User: The target is a helix-turn-helix transcriptional regulator from Streptomycetaceae, and the binder is an antibody Fv. Where do they meet?

Target: MPAEQATDHRSGLLPFVDEDPTCGPPLEVDPLPRERAEALARSVKGIADPTRLQILSVLLAAPDGEACVCDMTPLLDLAQPTVSYHMKILVSTGLVSRRKRGTWAWYAVRPEQRAVLDALIWGEGEGEGPAEA

Starting design: VH: EVQLVQSGAEVKKPGSSVKVSCKASGGTSKYYYVSWVRQAPGQGLEWMGVIIPLSGTKNYAQKFQGRVTITADESTSTAYMELSSLRSEDTAVYYCAREDYKTGDAPSWGQGTLVTVSS VL: NFMLTQPHSVSESPGKTVTISCTRSSGSIDENNVQWYQQRPGSAPTTVIYEDSKRPSGVPDRFSGSIDSSSNSASLTISGLKTEDEADYYCQSLDNENFASVFGGGTKLTVL

Computed backbone of the complex, before any changes:
């Protein structure tokens, strides 16, 4: 059937009206596009892990905003393959960048993610409200 | 330029420990790490471990885990490597190497310290 | 774990060009920077190339480093060979899985 038919049907042709007092009209919203939802889900999954949150907290607090994986191993008391596993996830989700520098690989929270992650991990309570007592 | 001067050669008995020092001069940055690398006679270079004094981070090669301790004294600009439970196969020249990770300058190497383990 | 494989020896005449290869056994050579160290007999190593292709101050521009992603290898090239270039040469890179530095086996360069 070719795509376009315009049909004008008057409701007065039906003998009975359903008396059901249903909810109001359907929602008229555009949901988040599927591909954007999938991208966001990957980012959220990247932070939905205690070890990765700890890694992110170290990166956010690190001098000059970056650290090597050797910084993580003693702080987190984890084996190096485990730390490497989590770093790969954080890089693949777009939360963390990896760059080669000197003889070591270095990691930093991507600049566009920094404010959101700071707020999530440290919250707004730092330096806020009546600290005086 | 950072220059690294290591402690002198040592002769040790099996089962003892050795502590090699690596003193830096000319470096003003606090953003550096020191690696330790050894070379057995006629053999290649073998990485032992690293220290990052600013963060307190240390990491050791699996082969040496439990026998090596790497430390640093920032007040004297000196890094140390201690290897315990020495065996004859630990006879080697031990090198320190230092890199400033903020500037990305090439690593500097110490002159090496011969440790001979014999009974 | 990966290995870095170098030829055991290479030789060439003064004034000529030599290339020393460094092939990574697993994972990508592009993953971490490659360094090259020169070690003359009886001496400590010195850095001749770092960050794949950078030369430290004092290293002549006839030393160059490169990466070939398709062969998963790094190369040190020395042009205009001089007798003082006779040395052992080591490549080095980081092993991310073990969080450890990995050295190649070394290449003895003889200048005839």
């Amino acid at each position: 059937m070719p795509a376009e038919q315009a049909t004008d049907h008057r409701s007065g042709l039906l003998p009975f009206v359903d008396e059901d007092p249903t909810c109001g009209p359907p929602l008229e919203v555009d949901p988040l596009p599927r591909e954007r939802a999938e991208a966001l889900a990957r980012s959220v999954k990247g932070i939905a892990d205690p070890t990765r949150l700890q890694i992110l907290s170290v990166l956010l607090a690190a001098p000059d905003g970056e650290a090597c994986v050797c910084d993580m191993t003693p702080l987190l008391d984890l084996a190096q393959p485990t730390v490497s596993y989590h770093m790969k996830i954080l890089v693949s989700t777009g939360l963390v960048s990896r760059r080669k520098r000197g003889t070591w690989a270095w990691y930093a929270v991507r600049p566009e993610q920094r404010a959101v992650l700071d707020a999530l991990i440290w919250g707004e309570g730092e330096g806020e409200g009546p600290a005086e007592a | 330029e950072v220059q690294l001067v290591q402690s002198g050669a040592e002769v040790k008995k099996p089962g003892s420990s050795v502590k090699v020092s690596c003193k830096a001069s000319g470096g003003t940055s606090k953003y550096y790490y020191v690696s330790w690398v050894r070379q057995a006679p006629g053999q290649g270079l073998e990485w032992m471990g690293v220290i990052i004094p600013l963060s307190g981070t240390k990491n050791y090669a699996q082969k040496f885990q439990g026998r090596v301790t790497i430390t640093a004294d920032e007040s004297t600009s000196t890094a140390y490597m201690e290897l315990s439970s020495l065996r004859s196969e630990d006879t080697a020249v031990y090198y320190c190497a230092r890199e400033d990770y903020k500037t990305g300058d090439a690593p500097s190497w110490g002159q090496g310290t011969l440790v001979t383990v014999s009974s | 774990n990966f290995m870095l494989t170098q030829p055991h020896s290479v030789s060439e005449s003064p004034g000529k060009t030599v290339t020393i290869s460094c092939t990574r056994s697993s994972g990508s050579i592009d993953e971490n920077n490659v360094q090259w160290y020169q070690q003359r007999p009886g001496s400590a190593p010195t850095t001749v190339i770092y960050e794949d292709s950078k030369r430290p101050s004092g290293v002549p521009d006839r030393f160059s480093g490169s990466i070939d992603s398709s062969s998963n290898s790094a190369s040190l090239t020395i042009s205009g060979l001089k007798t003082e270039d006779e040395a052992d040469y080591y490549c080095q890179s980081l092993d991310n899985e073990n969080f450890a530095s990995v050295f190649g086996g070394g290449t003895k360069l003889t200048v005839l």

Model: The site centres on the target's strand-loop-strand segment from R98 to Y107, beside helical residues including V69, C70 and Q80. All structures and outcomes here are predictions, untested by experiment. HC and LC mark the binder's heavy and light chains, numbered sequentially, and unprefixed residues are the target's. Each variant builds on the incumbent, the best design so far.

User: Predict the consequence of HC Y33F + LC N33E + LC L94H for target engagement.

Model: Probably far weaker engagement. Originally, HC Y33 hydrogen-bonds to T103, LC N33 bonds to the G102 backbone, and LC L94 rests against W104. The variant has no reliable pose, so the cause is unclear.

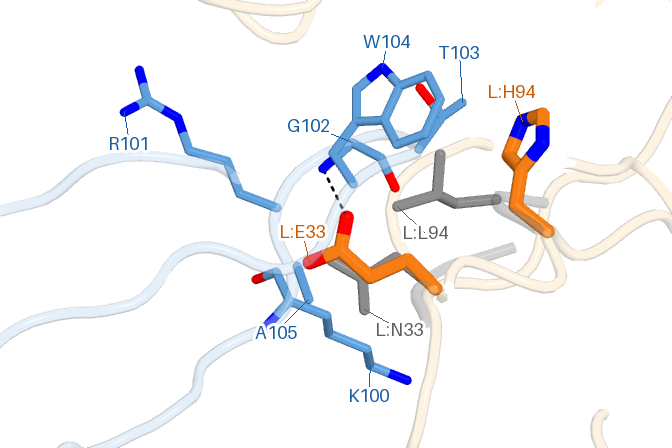
LC N33E + LC L94H near K100, G102 and W104, with old side chains gray, new ones orange and target residues blue. Only one of the repeated predictions is pictured each time, with dashes for its possible hydrogen bonds; the description keeps to bonds found in a majority of the models.

User: State how LC F99H alters the interaction.

Model: The predicted interaction is greatly diminished. LC F99 nestles among V69, C70, Q80 and W104. Histidine cannot be placed confidently, but may be too polar for this largely hydrophobic patch.

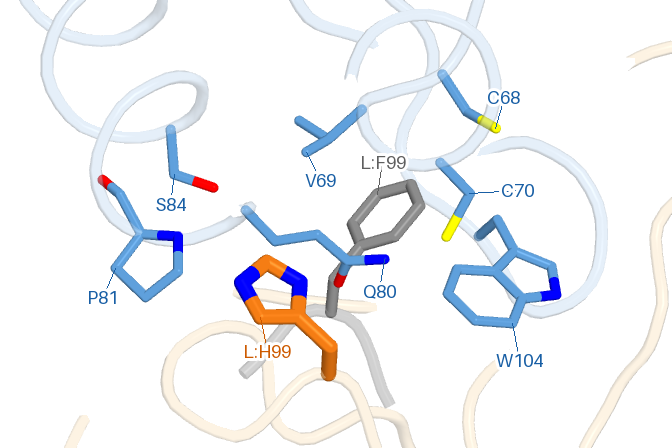
LC F99H near V69, C70, Q80 and W104.

User: How does HC T57F + LC D30Y + LC N96Y fare against the incumbent?

Model: It is predicted to fare worse. HC T57 touches C70, while the backbones of LC D30 and LC N96 hydrogen-bond to K100 and S84. The aromatic rings might crowd the interface, though their placement is uncertain.

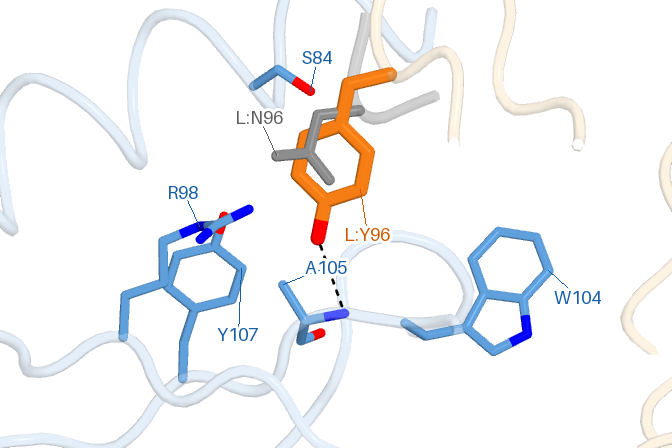
LC N96Y near S84, R98 and Y107.

User: Predict what LC N96E does to engagement.

Model: Probably stronger engagement, making this the incumbent. The backbone hydrogen bond to S84 gives way to one with Q80. Glutamate also lies against V69, hydrogen-bonds to Y107 and forms a salt bridge with R98, a charge pairing that plausibly explains the gain.

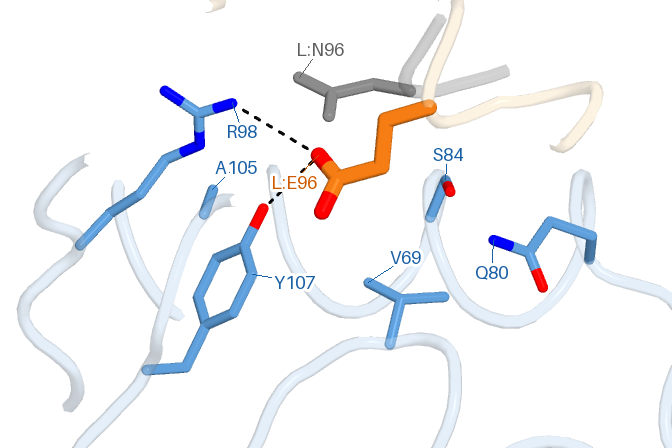
LC N96E near Q80, R98 and Y107.

User: How does HC K102Y + LC E96M + LC N98H alter the interaction?

Model: It is sharply diminished in the prediction. The changes remove the charges pairing HC K102 with D64 and LC E96 with R98, whereas LC N98 only grazes Q80 and P81. Lost salt bridges are a likely cause, without a dependable pose to confirm it.

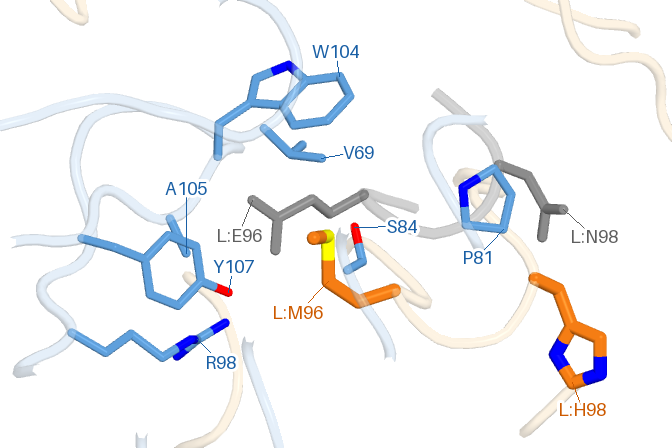
LC E96M + LC N98H near P81, R98 and Y107.

User: Could you describe how LC E96S fares?

Model: Far worse, by prediction. Serine makes a backbone hydrogen bond to S84 but, being short and neutral, loses the links to R98 and Y107. HC I52 also loses contact with W104.

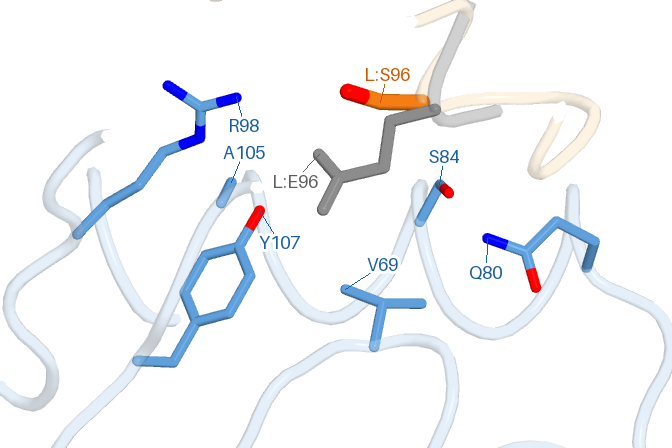
LC E96S near S84, R98 and Y107.

User: Predict the consequence of LC N33S.

Model: Probably little change in engagement, so the incumbent stays. Serine keeps the G102 backbone bond and touches T103 instead of K100. New contacts elsewhere with C68, C70 and P74 may offset the lost D64 salt bridge and Y107 hydrogen bond.

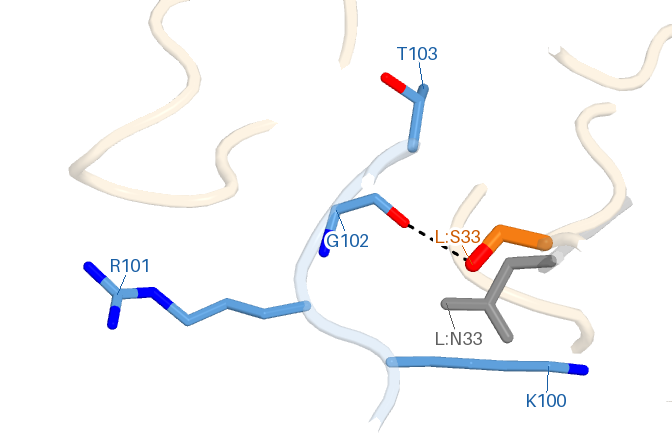
LC N33S near K100, G102 and T103.

User: State how LC E96H alters the interaction.

Model: The modelled interaction is much diminished. Histidine hydrogen-bonds to R98, but the salt bridge and this position's contacts with V69, Q80 and Y107 disappear. Merely reaching the arginine seems insufficient.

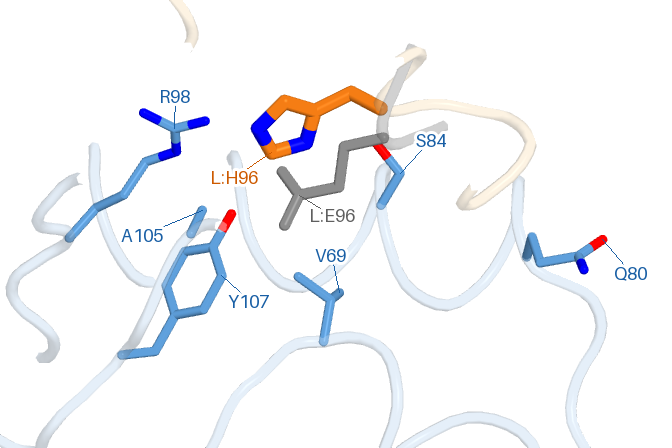
LC E96H near V69, R98 and Y107.

User: How does HC Y33F + LC E51R + LC E97Q fare?

Model: It is expected to fare far worse. HC F33 lacks the hydroxyl for bonding to T103, and LC R51 loses the G102 backbone bond while bringing positive charge toward a basic segment. LC Q97 trades contact with P81 for a hydrogen bond to K88. The D64 salt bridge also goes, and the blame cannot be apportioned.

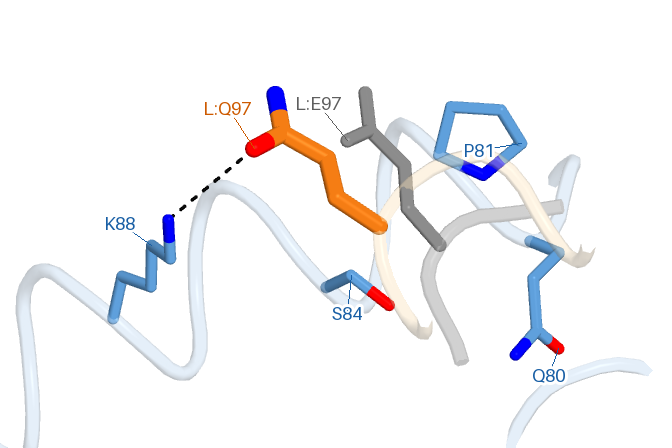
LC E97Q near P81, S84 and K88.

User: Predict the effect of HC K102W + LC E51L + LC D52T on engagement.

Model: Probably much weaker engagement. In the incumbent, HC K102 pairs with D64, LC E51 bonds to the G102 backbone, and LC D52 pairs with K100. Removing these charges probably costs those links, though no trustworthy pose emerges.

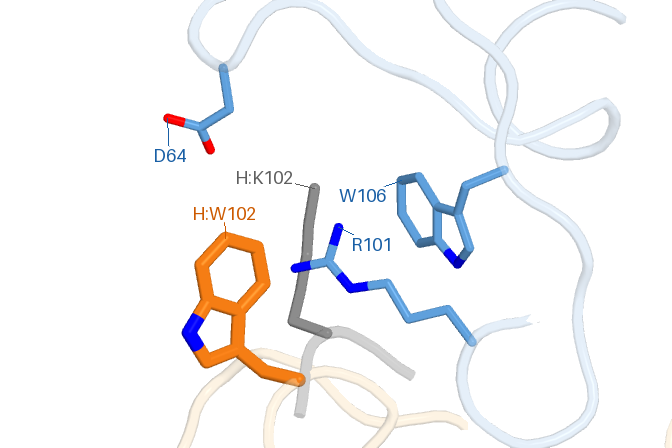
HC K102W near D64, R101 and W106.

User: How does HC I52F + HC E99D + LC N32D alter the interaction?

Model: The predicted interaction is diminished. HC F52 still touches C70 and W104, and LC D32 turns a hydrogen bond with R98 into a salt bridge. However, the shorter HC D99 loses the T103 backbone bond while keeping the one to its side chain, and HC K102 loses its pairing with D64. Either loss could contribute.

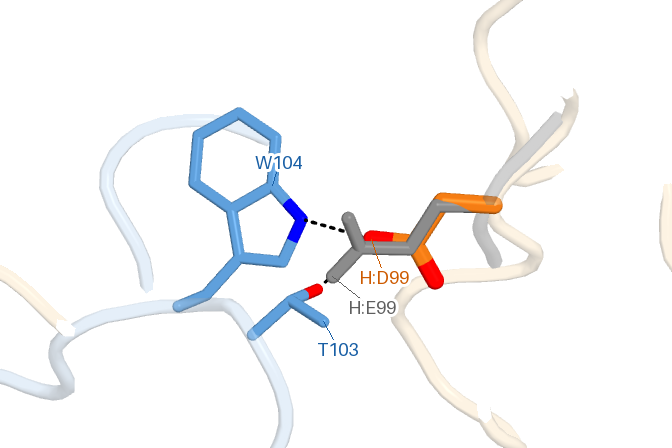
HC E99D near T103 and W104, with the old binder laid onto the new pose.

User: How does HC I52F alone fare?

Model: It fares better in the prediction and becomes the incumbent. The ring meets C70 and W104 as isoleucine does, perhaps filling the space more fully. HC Y101 also gains contact with C68 and C70 and a hydrogen bond to D71. The previous setback therefore probably involves one or both accompanying changes.

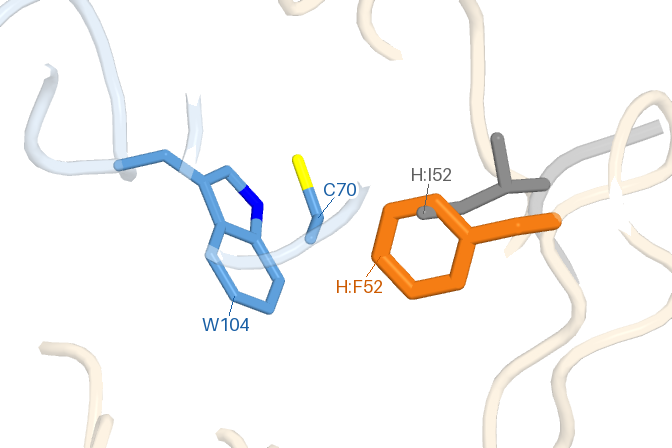
HC I52F beside C70 and W104.

User: Predict the consequence of LC N33S on this incumbent.

Model: Probably weaker engagement. Serine again keeps the G102 bond and swaps K100 for T103. This time HC Y101 loses its hydrogen bonds to D71 and W106, which may outweigh gains such as a salt bridge between HC K102 and D71. The same change can play out differently in a new background.

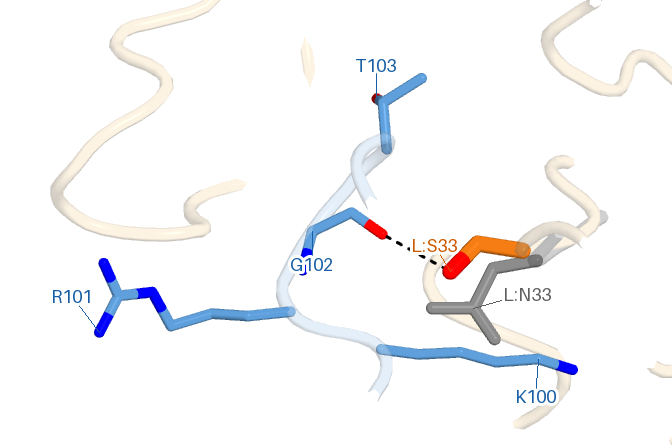
LC N33S beside K100 through T103.

User: State how HC Y33Q + LC F99M + LC S101I alters the interaction.

Model: The predicted interaction is enhanced, and all three changes carry forward. HC Q33 keeps W104 but loses the T103 bond. LC M99, flexible and nonpolar, retains C70, Q80 and W104 while releasing V69. LC I101 settles against T103 and W104, where serine has no consistent contact. Elsewhere, HC Y31 reaches W106 and HC S55 bonds to D71, although the K100 salt bridge is lost. Added nonpolar packing may help, but no single change can take the credit.

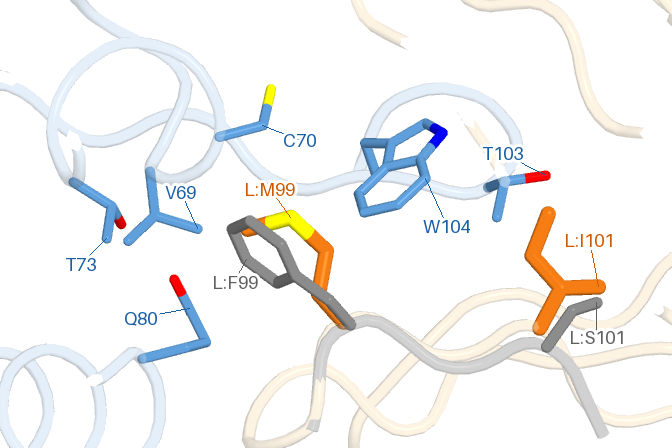
LC F99M + LC S101I near C70, Q80, T103 and W104.

User: Could you describe how LC E97K fares?

Model: About equally, by prediction, so the incumbent stands. Lysine keeps the contact with P81 and loses that with S84. Tolerance of the reversal suggests that charge matters little here.

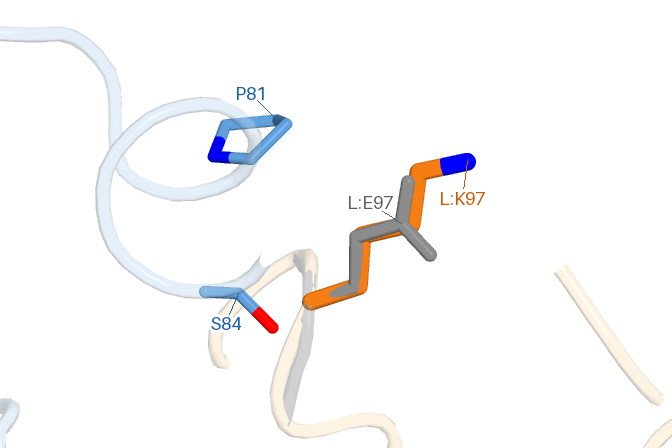
LC E97K beside P81 and S84.

User: Predict what HC Y31P + LC N33F + LC L94D does to engagement.

Model: Probably far weaker engagement. HC Y31 normally leans on W106, LC N33 bonds to G102, and LC L94 covers T103 and W104. Losing those contacts or burying an aspartate could be costly, but the pose is too uncertain to tell.

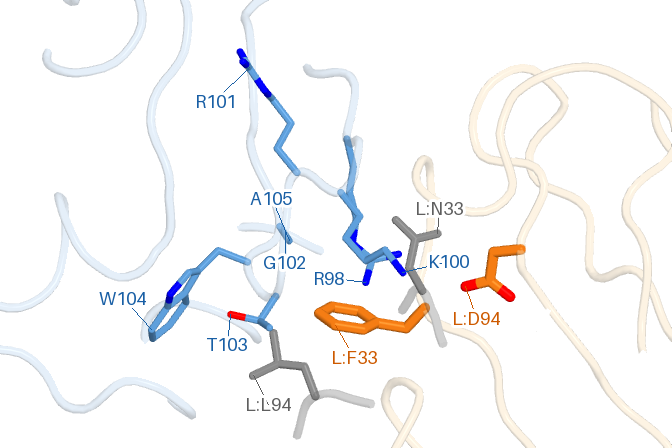
LC N33F + LC L94D near G102, T103 and W104.

User: Which design is best overall?

Model: The one carrying HC Y33Q + HC I52F + LC N96E + LC F99M + LC S101I. It ranks far above the start in the predictions, with a confidently modelled interface.

Final design: VH: EVQLVQSGAEVKKPGSSVKVSCKASGGTSKYYQVSWVRQAPGQGLEWMGVIFPLSGTKNYAQKFQGRVTITADESTSTAYMELSSLRSEDTAVYYCAREDYKTGDAPSWGQGTLVTVSS VL: NFMLTQPHSVSESPGKTVTISCTRSSGSIDENNVQWYQQRPGSAPTTVIYEDSKRPSGVPDRFSGSIDSSSNSASLTISGLKTEDEADYYCQSLDEENMAIVFGGGTKLTVL

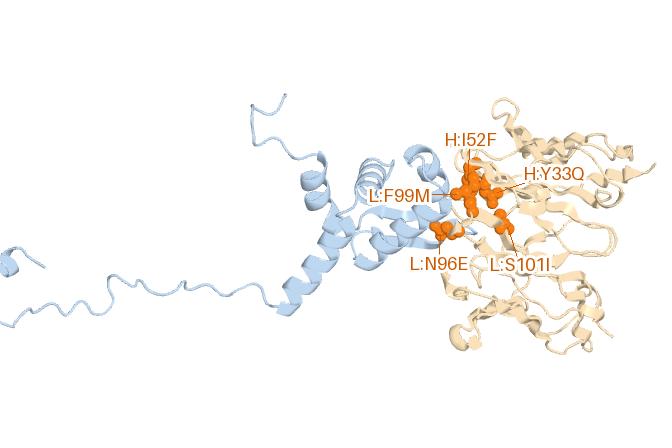
The final complex, with the target pale blue, the binder pale orange and side chains that differ from the start as orange spheres.

User: What does this target want from a binder?

Model: The predictions favor hydrophobic packing around W104 and neighbouring C70 and T103: phenylalanine at HC 52, leucine at LC 94, methionine or phenylalanine at LC 99, and isoleucine at LC 101. HC Y101 adds an aromatic ring against C68, C70 and W106 and a hydrogen bond to D71. The clearest polar preference is glutamate at LC 96, reaching both R98 and Y107.

They also favor keeping HC E99 for T103, LC E51 for G102 and HC K102 for D64, although these, like LC 94 and LC 101, are varied only in combinations. Asparagine is the safer choice at LC 33, while LC 97 accepts either charge. They argue against histidine at LC 99, serine or histidine at LC 96, and combinations that strip several charged partners from the interface.